# Nanobody design against protoporphyrinogen IX dehydrogenase [quinone]

Target: MKKALFLYSSREGQTIKILHYIEEQLAGYQCELVDLHQVDTVDLSLYDRVLIGASIRYGHLNKKLYQFIERHQKQLDSHKVAFFCVNLTARKEDQGKDTPEGSVYIKKFLRLSVWQPSLIGVFAGALYYPRYNLFDRTMIKLIMKMTGGETDTSKEVEYTNWNKVAVFAEKFRNI

Starting nanobody, numbered sequentially: EVQLVESGGGLVQAGGSLRLSCVASGITIDDDLLAWYRQPPGNERDWVATIYLTGTVYADSVKGRFTVSRDNAKNTLYLQMNSLEPEDTATYYCWDDREEIWGQGTLVTVSS

Computed backbone of the complex, before any changes:
């Protein structure tokens, strides 16, 4: 059985949920999920392929993601590695916000990152209002109000397009 | 070194006003989510106000009395506090969410 490394940079559960779904699509792989924020160095040569999933928090990817990339640039450049970004803006598929070309977050990532992934996914996340602290619930409600999203803070709403995730998983299998 | 430094605290009578400043150095805060918190004596740190690109939000206890703003040219976050009450007495801290850093705090004392 081949080994795959799934690294995540997220403070919420949707990135992990997407990774579990991709794991289910990868017959013949033993997947190891690792919180990217809790590790310093990883030997990527121990894995057949690597997937990095990261979520946007208030317009930014976490600085620990960029630090990890910088520390592992040589390995990332030489291994089978894919990247995906999770953000609520990607729910706007009619505006192309769910593509690398249409995502301001991917453009920012490519400008800031020393590593340029060959396979990039962009997925809509979810709203988990009942799980948020007061600070996040209040600010995320305002953001959704201004951008046409769900504002009922008693609800959980999943914007993730699982068909797009499945297509990405097949591409990841074939890199 | 990345730092946030608060200033503008002091002693003020109930009904009075103060303007707090939080100056950032080592980073540009232009599109960061920024917040004010306060820690009353002997209590936990409580959220007060947040500013982001989409606008501002406030804790219910300060709505209509406090205004958060920023001046990107000065790399500075402000908190205008009006109609101060003794219950507003606290050490006030600024927070940058992207950098996950606090300022050192500035003490506000509101006397009756």
């Amino acid at each position: 059985m081949k080994k795959a490394l799934f690294l995540y940079s997220s403070r919420e559960g949707q990135t992990i949920k997407i990774l579990h779904y991709i794991e289910e699509q990868l017959a013949g792989y033993q997947c190891e999920l690792v919180d990217l924020h809790q590790v310093d160095t990883v030997d990527l040569s121990l894995y057949d392929r690597v997937l990095i999933g990261a979520s946007i928090r208030y317009g930014h990817l976490n600085k620990k993601l960029y630090q990890f990339i910088e520390r592992h640039q040589k390995q990332l450049d030489s291994h089978k590695v894919a990247f995906f970004c999770v953000n609520l803006t990607a729910r706007k598929e009619d505006q192309g916000k769910d593509t690398p070309e249409g995502s301001v977050y991917i453009k920012k990532f490519l400008r800031l990152s020393v590593w340029q992934p060959s396979l990039i996914g962009v997925f809509a996340g979810a709203l988990y209002y009942p799980r948020y602290n007061l600070f996040d619930r209040t600010m995320i409600k305002l953001i959704m109000k201004m951008t046409g999203g769900e504002t009922d803070t008693s609800k959980e709403v999943e914007y993730t397009n699982w068909n797009k995730v499945a297509v990405f998983a097949e591409k990841f299998r074939n890199i | 070194e990345v730092q946030l430094v608060e200033s503008g605290g002091g002693l003020v009578q109930a009904g009075g006003s103060l303007r707090l400043s939080c100056v950032a150095s080592g980073i540009t805060i232009d599109d960061d989510l920024l917040a004010w918190y306060r820690q009353p004596p002997g209590n936990e740190r409580d959220w007060v106000a947040t500013i982001y690109l989409t606008g501002t939000v406030y804790a219910d206890s300060v709505k209509g009395r406090f205004t958060v703003s920023r001046d990107n040219a000065k790399n500075t976050l402000y908190l205008q506090m009006n109609s101060l009450e003794p219950e507003d007495t606290a050490t006030y801290y600024c927070w940058d969410d992207r950098e996950e850093i606090w300022g050192q705090g500035t003490l506000v004392t509101v006397s009756s």

All structures and outcomes here come from computational prediction, not measurement.

## Trial 1: leucine in place of Gly55, threonine in place of Val57

How does predicted binding shift, if at all, with these CDR2 changes?

It shifts sharply upward. Gly55 only grazes the target, whereas leucine packs against its helical Met139, Leu142 and Ile143. Thr57 keeps valine's contacts with target Thr138, Met139 and Leu142, so the added hydrophobic burial is the likelier explanation. This variant becomes the parent sequence.

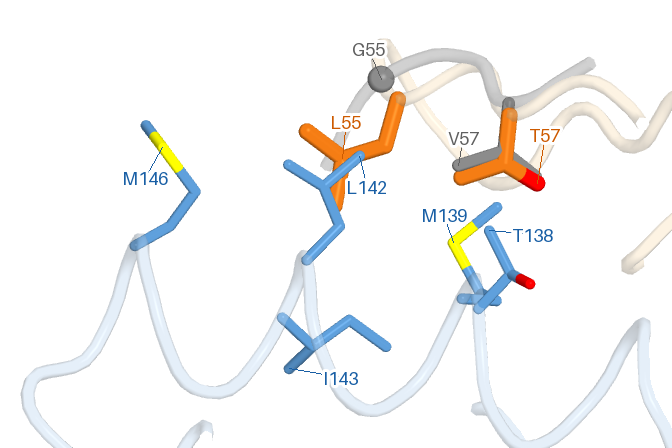
Leucine in place of Gly55 and threonine in place of Val57 (old gray, new orange), with target Thr138, Met139, Leu142 and Ile143 (blue). These views use one predicted model apiece and draw its polar contacts as dashes; some don't hold up in repeat predictions, and the text doesn't count them.

## Trial 2: aspartate in place of Leu55, asparagine in place of Asp97

Is this variant predicted to bind more strongly or weakly than the parent sequence?

Far more weakly, with no reliable pose. Aspartate brings charge to a greasy patch, while neutral asparagine cannot keep CDR3's salt bridges to target Arg11 and Arg57. Either could be responsible.

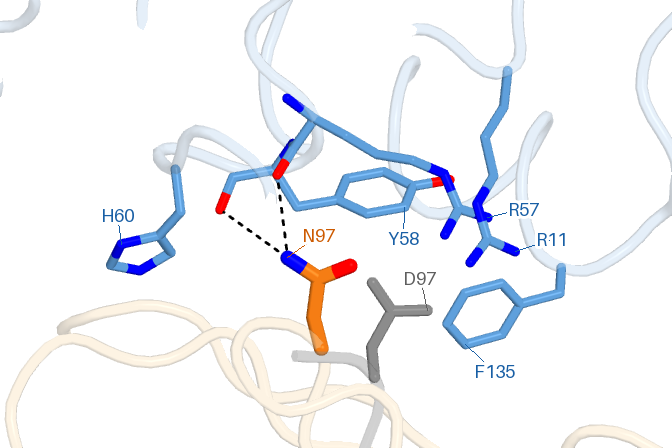
Asparagine in place of Asp97, with target Arg11 and Arg57.

## Trial 3: serine in place of Thr50 and Thr56, glutamate in place of Thr57

Say we make these CDR2 changes. Predicted gain, loss or no real change?

A loss. Ser50 only brushes target Met139, where threonine packs, and Ser56 stays marginal. Glu57 keeps threonine's contacts but puts charge beside hydrophobic residues, a plausible cost. Binder Leu55 also loses Met139, though Leu33 gains it.

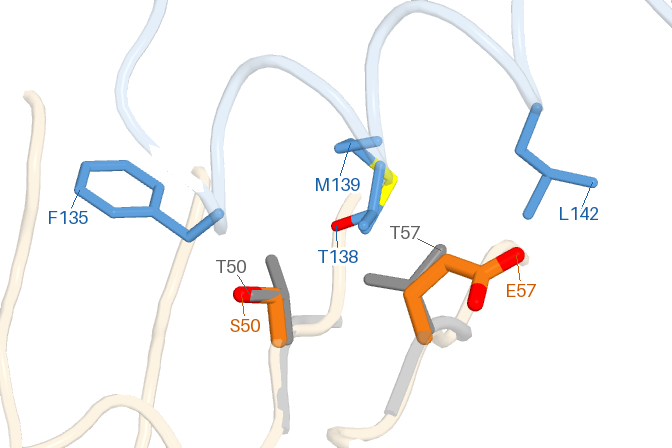
Serine in place of Thr50 and glutamate in place of Thr57, with target Thr138, Met139 and Leu142.

## Trial 4: asparagine in place of Thr50, leucine in place of Tyr52, proline in place of Asp97

Which way do these changes move predicted binding?

Steeply down, leaving the pose uncertain. In the parent sequence, Tyr52 hydrogen-bonds to the backbone of target Tyr58 and Gly59 and packs against Tyr58, Met139 and Ile143. Leucine's side chain cannot hydrogen-bond, proline forfeits the salt bridges, and asparagine may suit Met139 poorly.

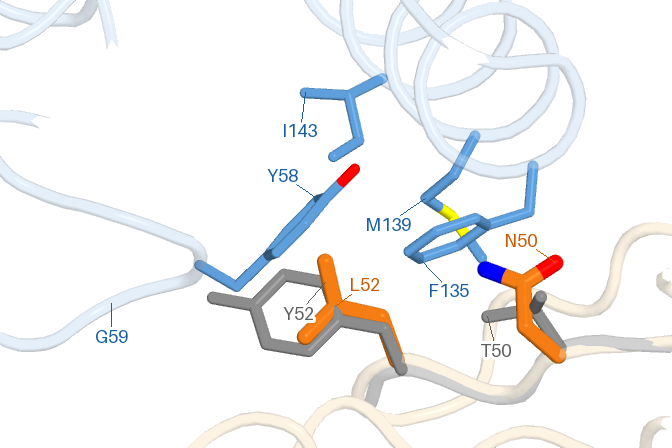
Asparagine in place of Thr50 and leucine in place of Tyr52, laid onto the parent pose beside target Tyr58 and Met139.

## Trial 5: glutamate in place of Tyr52, phenylalanine in place of Leu55

Should we expect a stronger or weaker binder?

Much weaker, and the model cannot place it confidently. Glutamate puts charge where a ring meets target Met139 and Ile143, and phenylalanine may be too bulky for leucine's spot.

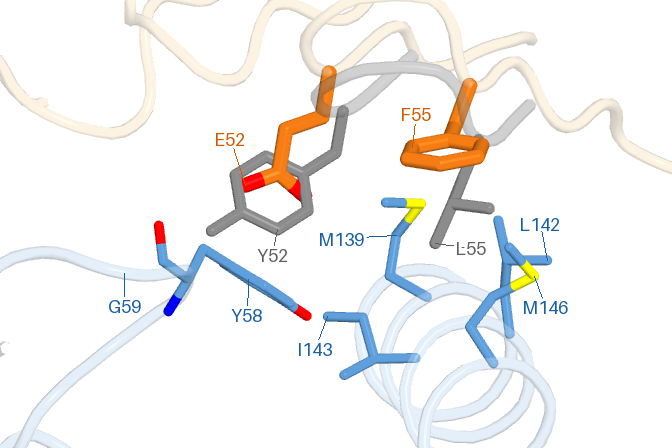
Glutamate in place of Tyr52 and phenylalanine in place of Leu55, with target Tyr58, Met139 and Ile143.

## Trial 6: phenylalanine in place of Leu33, tyrosine in place of Arg98

Suppose both rings go in. Does modelled binding gain or lose?

It loses heavily. In CDR1, Phe33 keeps leucine's contacts with target Tyr58 and Phe135 and adds Met139. In CDR3, Tyr98 keeps target His60 and adds Lys63. These extra contacts leave the drop unexplained.

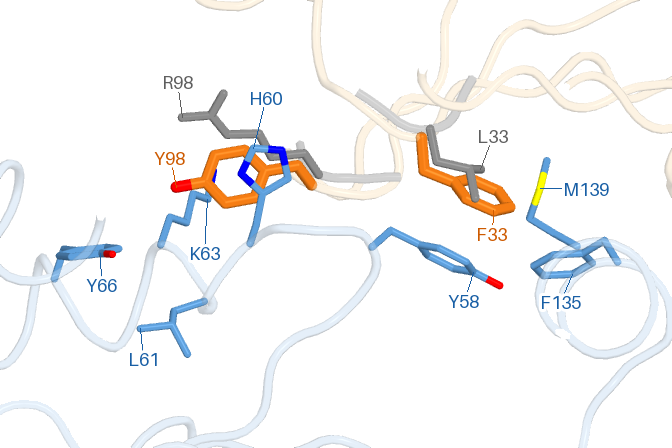
Phenylalanine in place of Leu33 and tyrosine in place of Arg98, with target Tyr58, His60, Lys63 and Phe135.

## Trial 7: isoleucine in place of Leu33, phenylalanine in place of Arg98

Does this pair shift predicted binding?

Yes, far downward, with no dependable pose. Isoleucine stays hydrophobic beside target Tyr58 and Phe135, while phenylalanine removes a flexible, charged neighbor of target His60. Losing Arg98 is the suspect shared with trial 6.

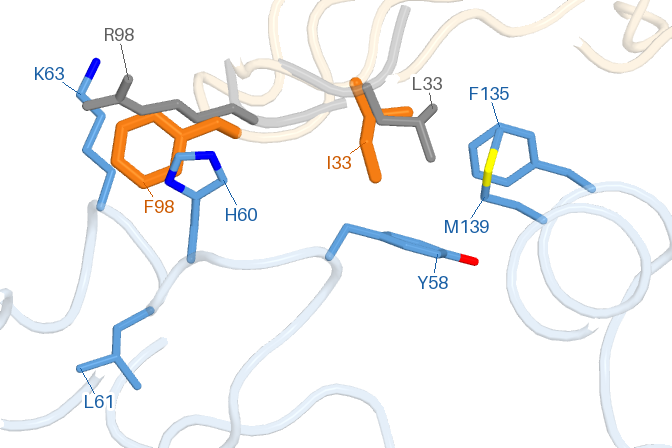
Isoleucine in place of Leu33 and phenylalanine in place of Arg98, with target Tyr58, His60 and Phe135.

## Trial 8: arginine in place of Ile51, threonine in place of Tyr52, aspartate in place of Glu100

Is predicted binding stronger or weaker than in the parent sequence?

Far weaker, and the pose is unresolved. Ile51 and Glu100 only skim target Met139 and Asn62, respectively. Threonine is probably too short to do Tyr52's job, though Arg51 could also disturb the nanobody's fold.

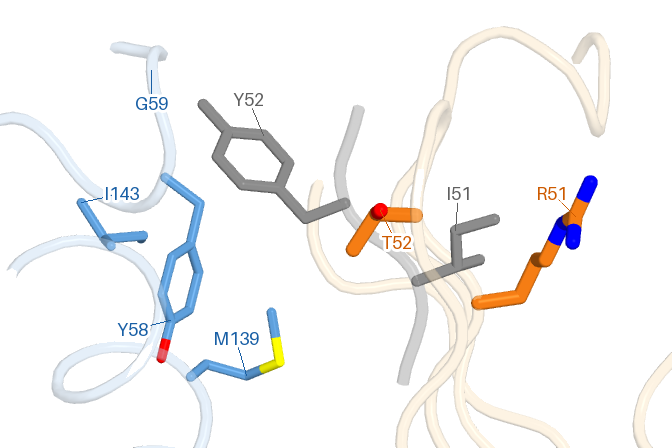
Arginine in place of Ile51 and threonine in place of Tyr52, with target Tyr58, Gly59 and Met139.

## Trial 9: asparagine in place of Tyr52, phenylalanine in place of Leu55

Say CDR2 takes both changes. Is a gain or a loss predicted?

A large loss. Asn52 holds none of tyrosine's contacts steadily, and Phe55 keeps target Met139 and Leu142 but misses Ile143. Binder Thr57 also loses Thr138. Asp97's new contact with target Tyr58 apparently cannot compensate.

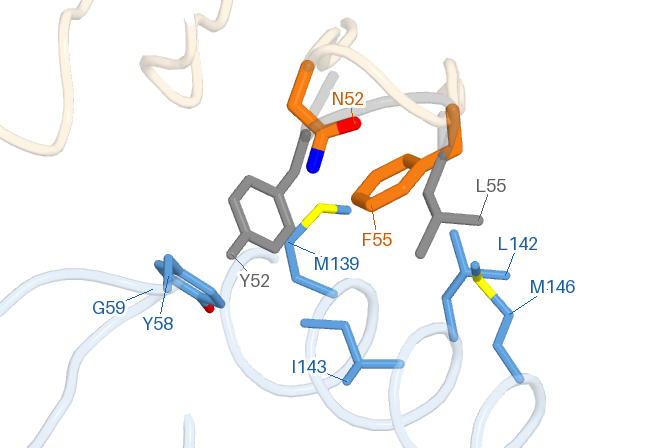
Asparagine in place of Tyr52 and phenylalanine in place of Leu55, with target Tyr58, Met139, Leu142 and Ile143.

## Trial 10: methionine in place of Leu55, glutamate in place of Asp97

How does computed binding respond to these longer side chains?

It falls. Met55 trades target Met139 for Met146. Glu97 keeps the Arg57 salt bridge and gains target Tyr58 and His60, but loses Arg11. Reach may matter here as well as chemistry.

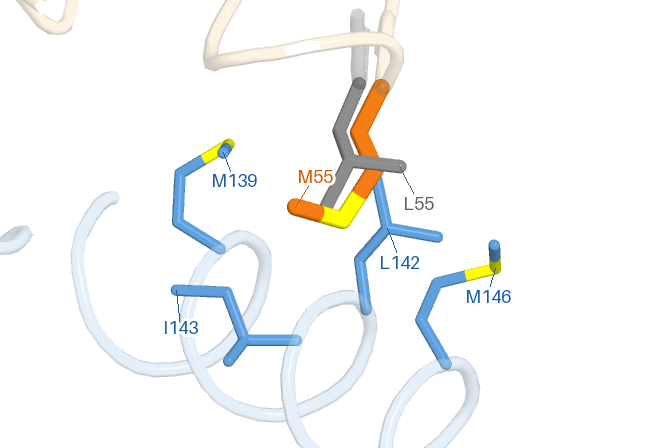
Methionine in place of Leu55, with target Met139, Leu142, Ile143 and Met146.

## Trial 11: phenylalanine in place of Leu33, valine in place of Tyr52

Does this make a stronger or weaker predicted binder?

A much weaker one, without a trustworthy pose. Valine lacks tyrosine's reach and hydroxyl, and Phe33 may crowd target Tyr58 and Phe135.

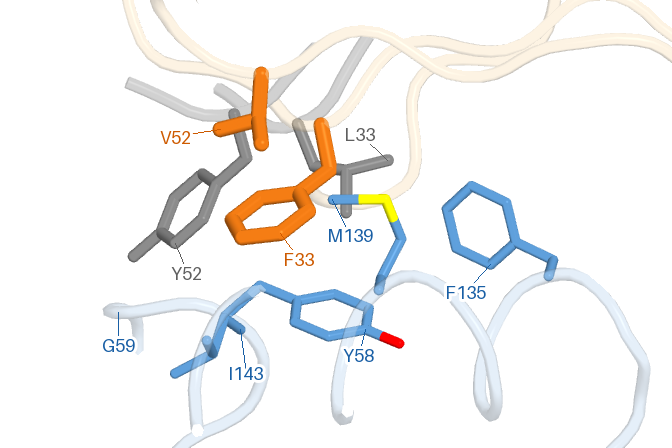
Phenylalanine in place of Leu33 and valine in place of Tyr52, with target Tyr58 and Phe135.

## Trial 12: leucine in place of Tyr52, glutamate in place of Arg98

Imagine making this pair. Expected gain or loss in binding?

A severe loss, with no settled pose. Leucine gives up Tyr52's hydrogen bonds, and glutamate reverses the charge beside target His60. Their effects cannot be separated.

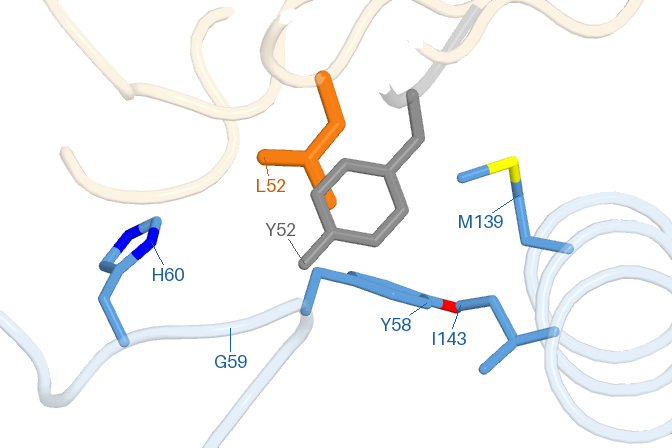
Leucine in place of Tyr52, with target Tyr58, Gly59 and Met139.

## Trial 13: asparagine in place of Asp31, isoleucine in place of Leu55, leucine in place of Asp97

Where does predicted binding go with a change in each CDR?

Far down, and the pose is doubtful. Asp31 only grazes target Tyr58. Likelier causes are Leu97, which cannot pair with the target's arginines, and Ile55's different branching against the helix.

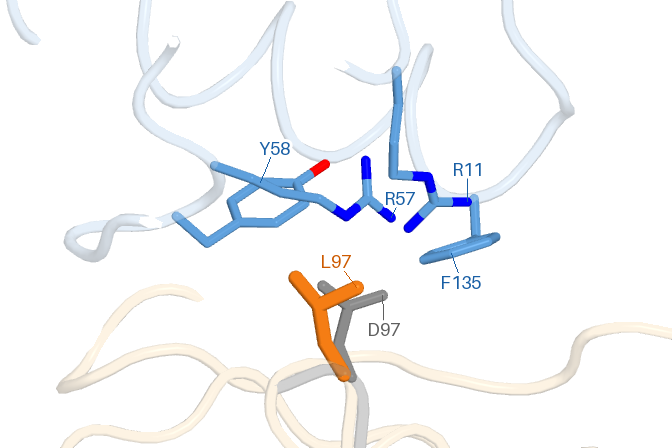
Leucine in place of Asp97, laid onto the parent pose beside target Arg11 and Arg57.

## Trial 14: histidine in place of Leu33, leucine in place of Thr50, phenylalanine in place of Tyr52

Is this variant modelled as stronger or weaker?

Far weaker, with no convincing pose. Phe52 keeps the ring but loses the hydroxyl that presumably bonds to the target backbone. Polar His33 beside target Phe135, or bulkier Leu50 against Met139, could also contribute.

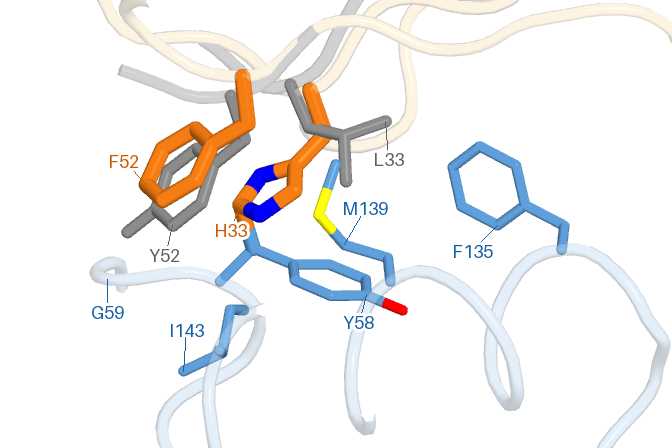
Histidine in place of Leu33 and phenylalanine in place of Tyr52, with target Tyr58, Gly59 and Phe135.

## Trial 15: isoleucine in place of Leu33, glutamate in place of Thr54, glutamine in place of Glu99

Say we introduce all three. Does predicted binding gain or lose?

It gains greatly. Ile33 adds target Met139 to Tyr58 and Phe135. Gln99 exchanges a salt bridge with target Lys63 for a backbone hydrogen bond, and position 54 still makes no steady contact. Elsewhere, binder Ala35 meets Phe135, Thr57 hydrogen-bonds to Thr138, and Leu55 trades Ile143 for Met146.

Snugger packing may explain the gain, but no change is isolated, and Ile33 also appears in trial 7's loss. This variant becomes the parent sequence.

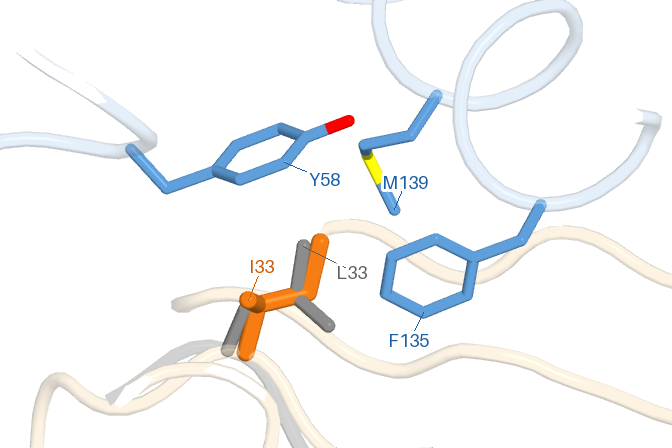
Isoleucine in place of Leu33, with target Tyr58, Phe135 and Met139.

## Trial 16: leucine in place of Ile33, isoleucine in place of Leu55

Does swapping these isomers shift predicted binding?

It shifts sharply downward. Leu33 loses target Met139, while Ile55 keeps leucine's partners. Binder Ala35 loses Phe135, Trp47 loses Thr138, and Thr57's hydrogen bond disappears, suggesting that branching affects how the whole surface sits.

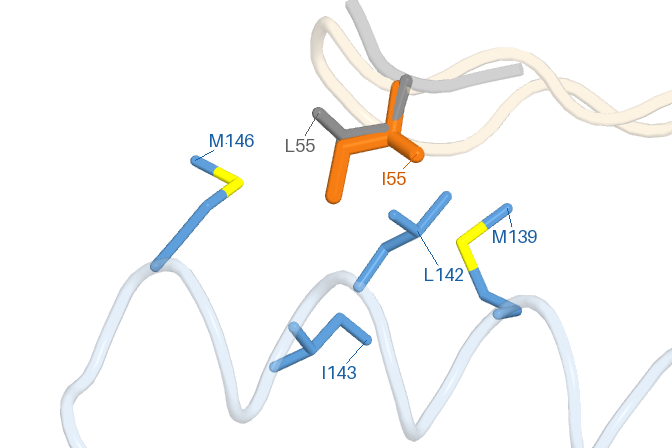
Isoleucine in place of Leu55, with target Met139, Leu142 and Met146.

## Trial 17: glutamine in place of Asp97, tyrosine in place of Arg98 and Glu100

Is this CDR3 variant expected to bind more strongly or weakly than the parent sequence?

Far more weakly, with no credible pose. Neutral side chains cannot keep Asp97's salt bridges to target Arg11 and Arg57, or Glu100's to Arg11. Removing Arg98 relieves a like-charge approach to target Lys108 but may cost its hydrogen bond to His60.

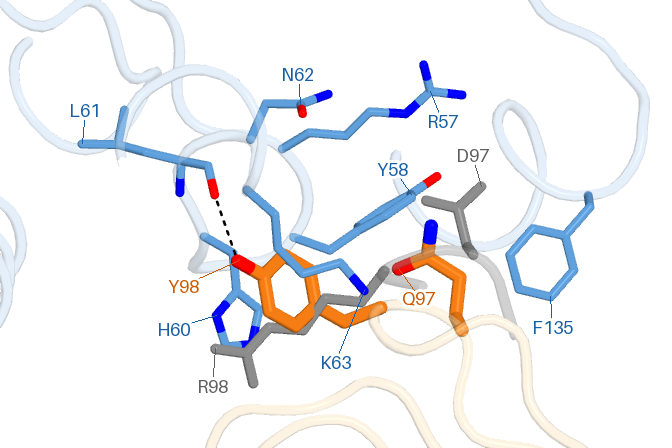
Glutamine in place of Asp97 and tyrosine in place of Arg98, with target Arg57, His60 and Lys63.

## What this target wants

The best design comes from trial 15. It carries Ile33, Glu54, Leu55, Thr57 and Gln99, has a confidently modelled interface, and is predicted to bind far better than the starting nanobody.

Its sequence: EVQLVESGGGLVQAGGSLRLSCVASGITIDDDILAWYRQPPGNERDWVATIYLELTTYADSVKGRFTVSRDNAKNTLYLQMNSLEPEDTATYYCWDDRQEIWGQGTLVTVSS

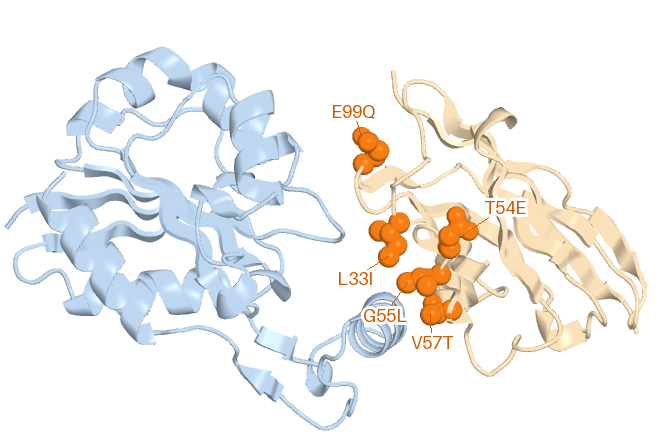
The final complex, with the target pale blue, the binder pale orange and changed side chains as orange spheres.

The predictions favor close-fitting, uncharged side chains against the target's helical patch from Leu134 to Met146: binder Ile33, Thr50, Leu55 and Thr57, supported by Ala35, Trp47 and Trp95. Tyr52 links that patch to the target's Tyr58 loop, apparently needing both ring and hydroxyl.

The target's polar loops favor acidic Asp97 and Glu100 opposite Arg11 and Arg57, Arg98 beside His60, and accept neutral Gln99 at Lys63.

The predictions discourage charge against the hydrophobic patch, rings at binder positions 33, 55 or 98, and replacing Tyr52 or Asp97. Every trial combines changes, so each preference remains an inference.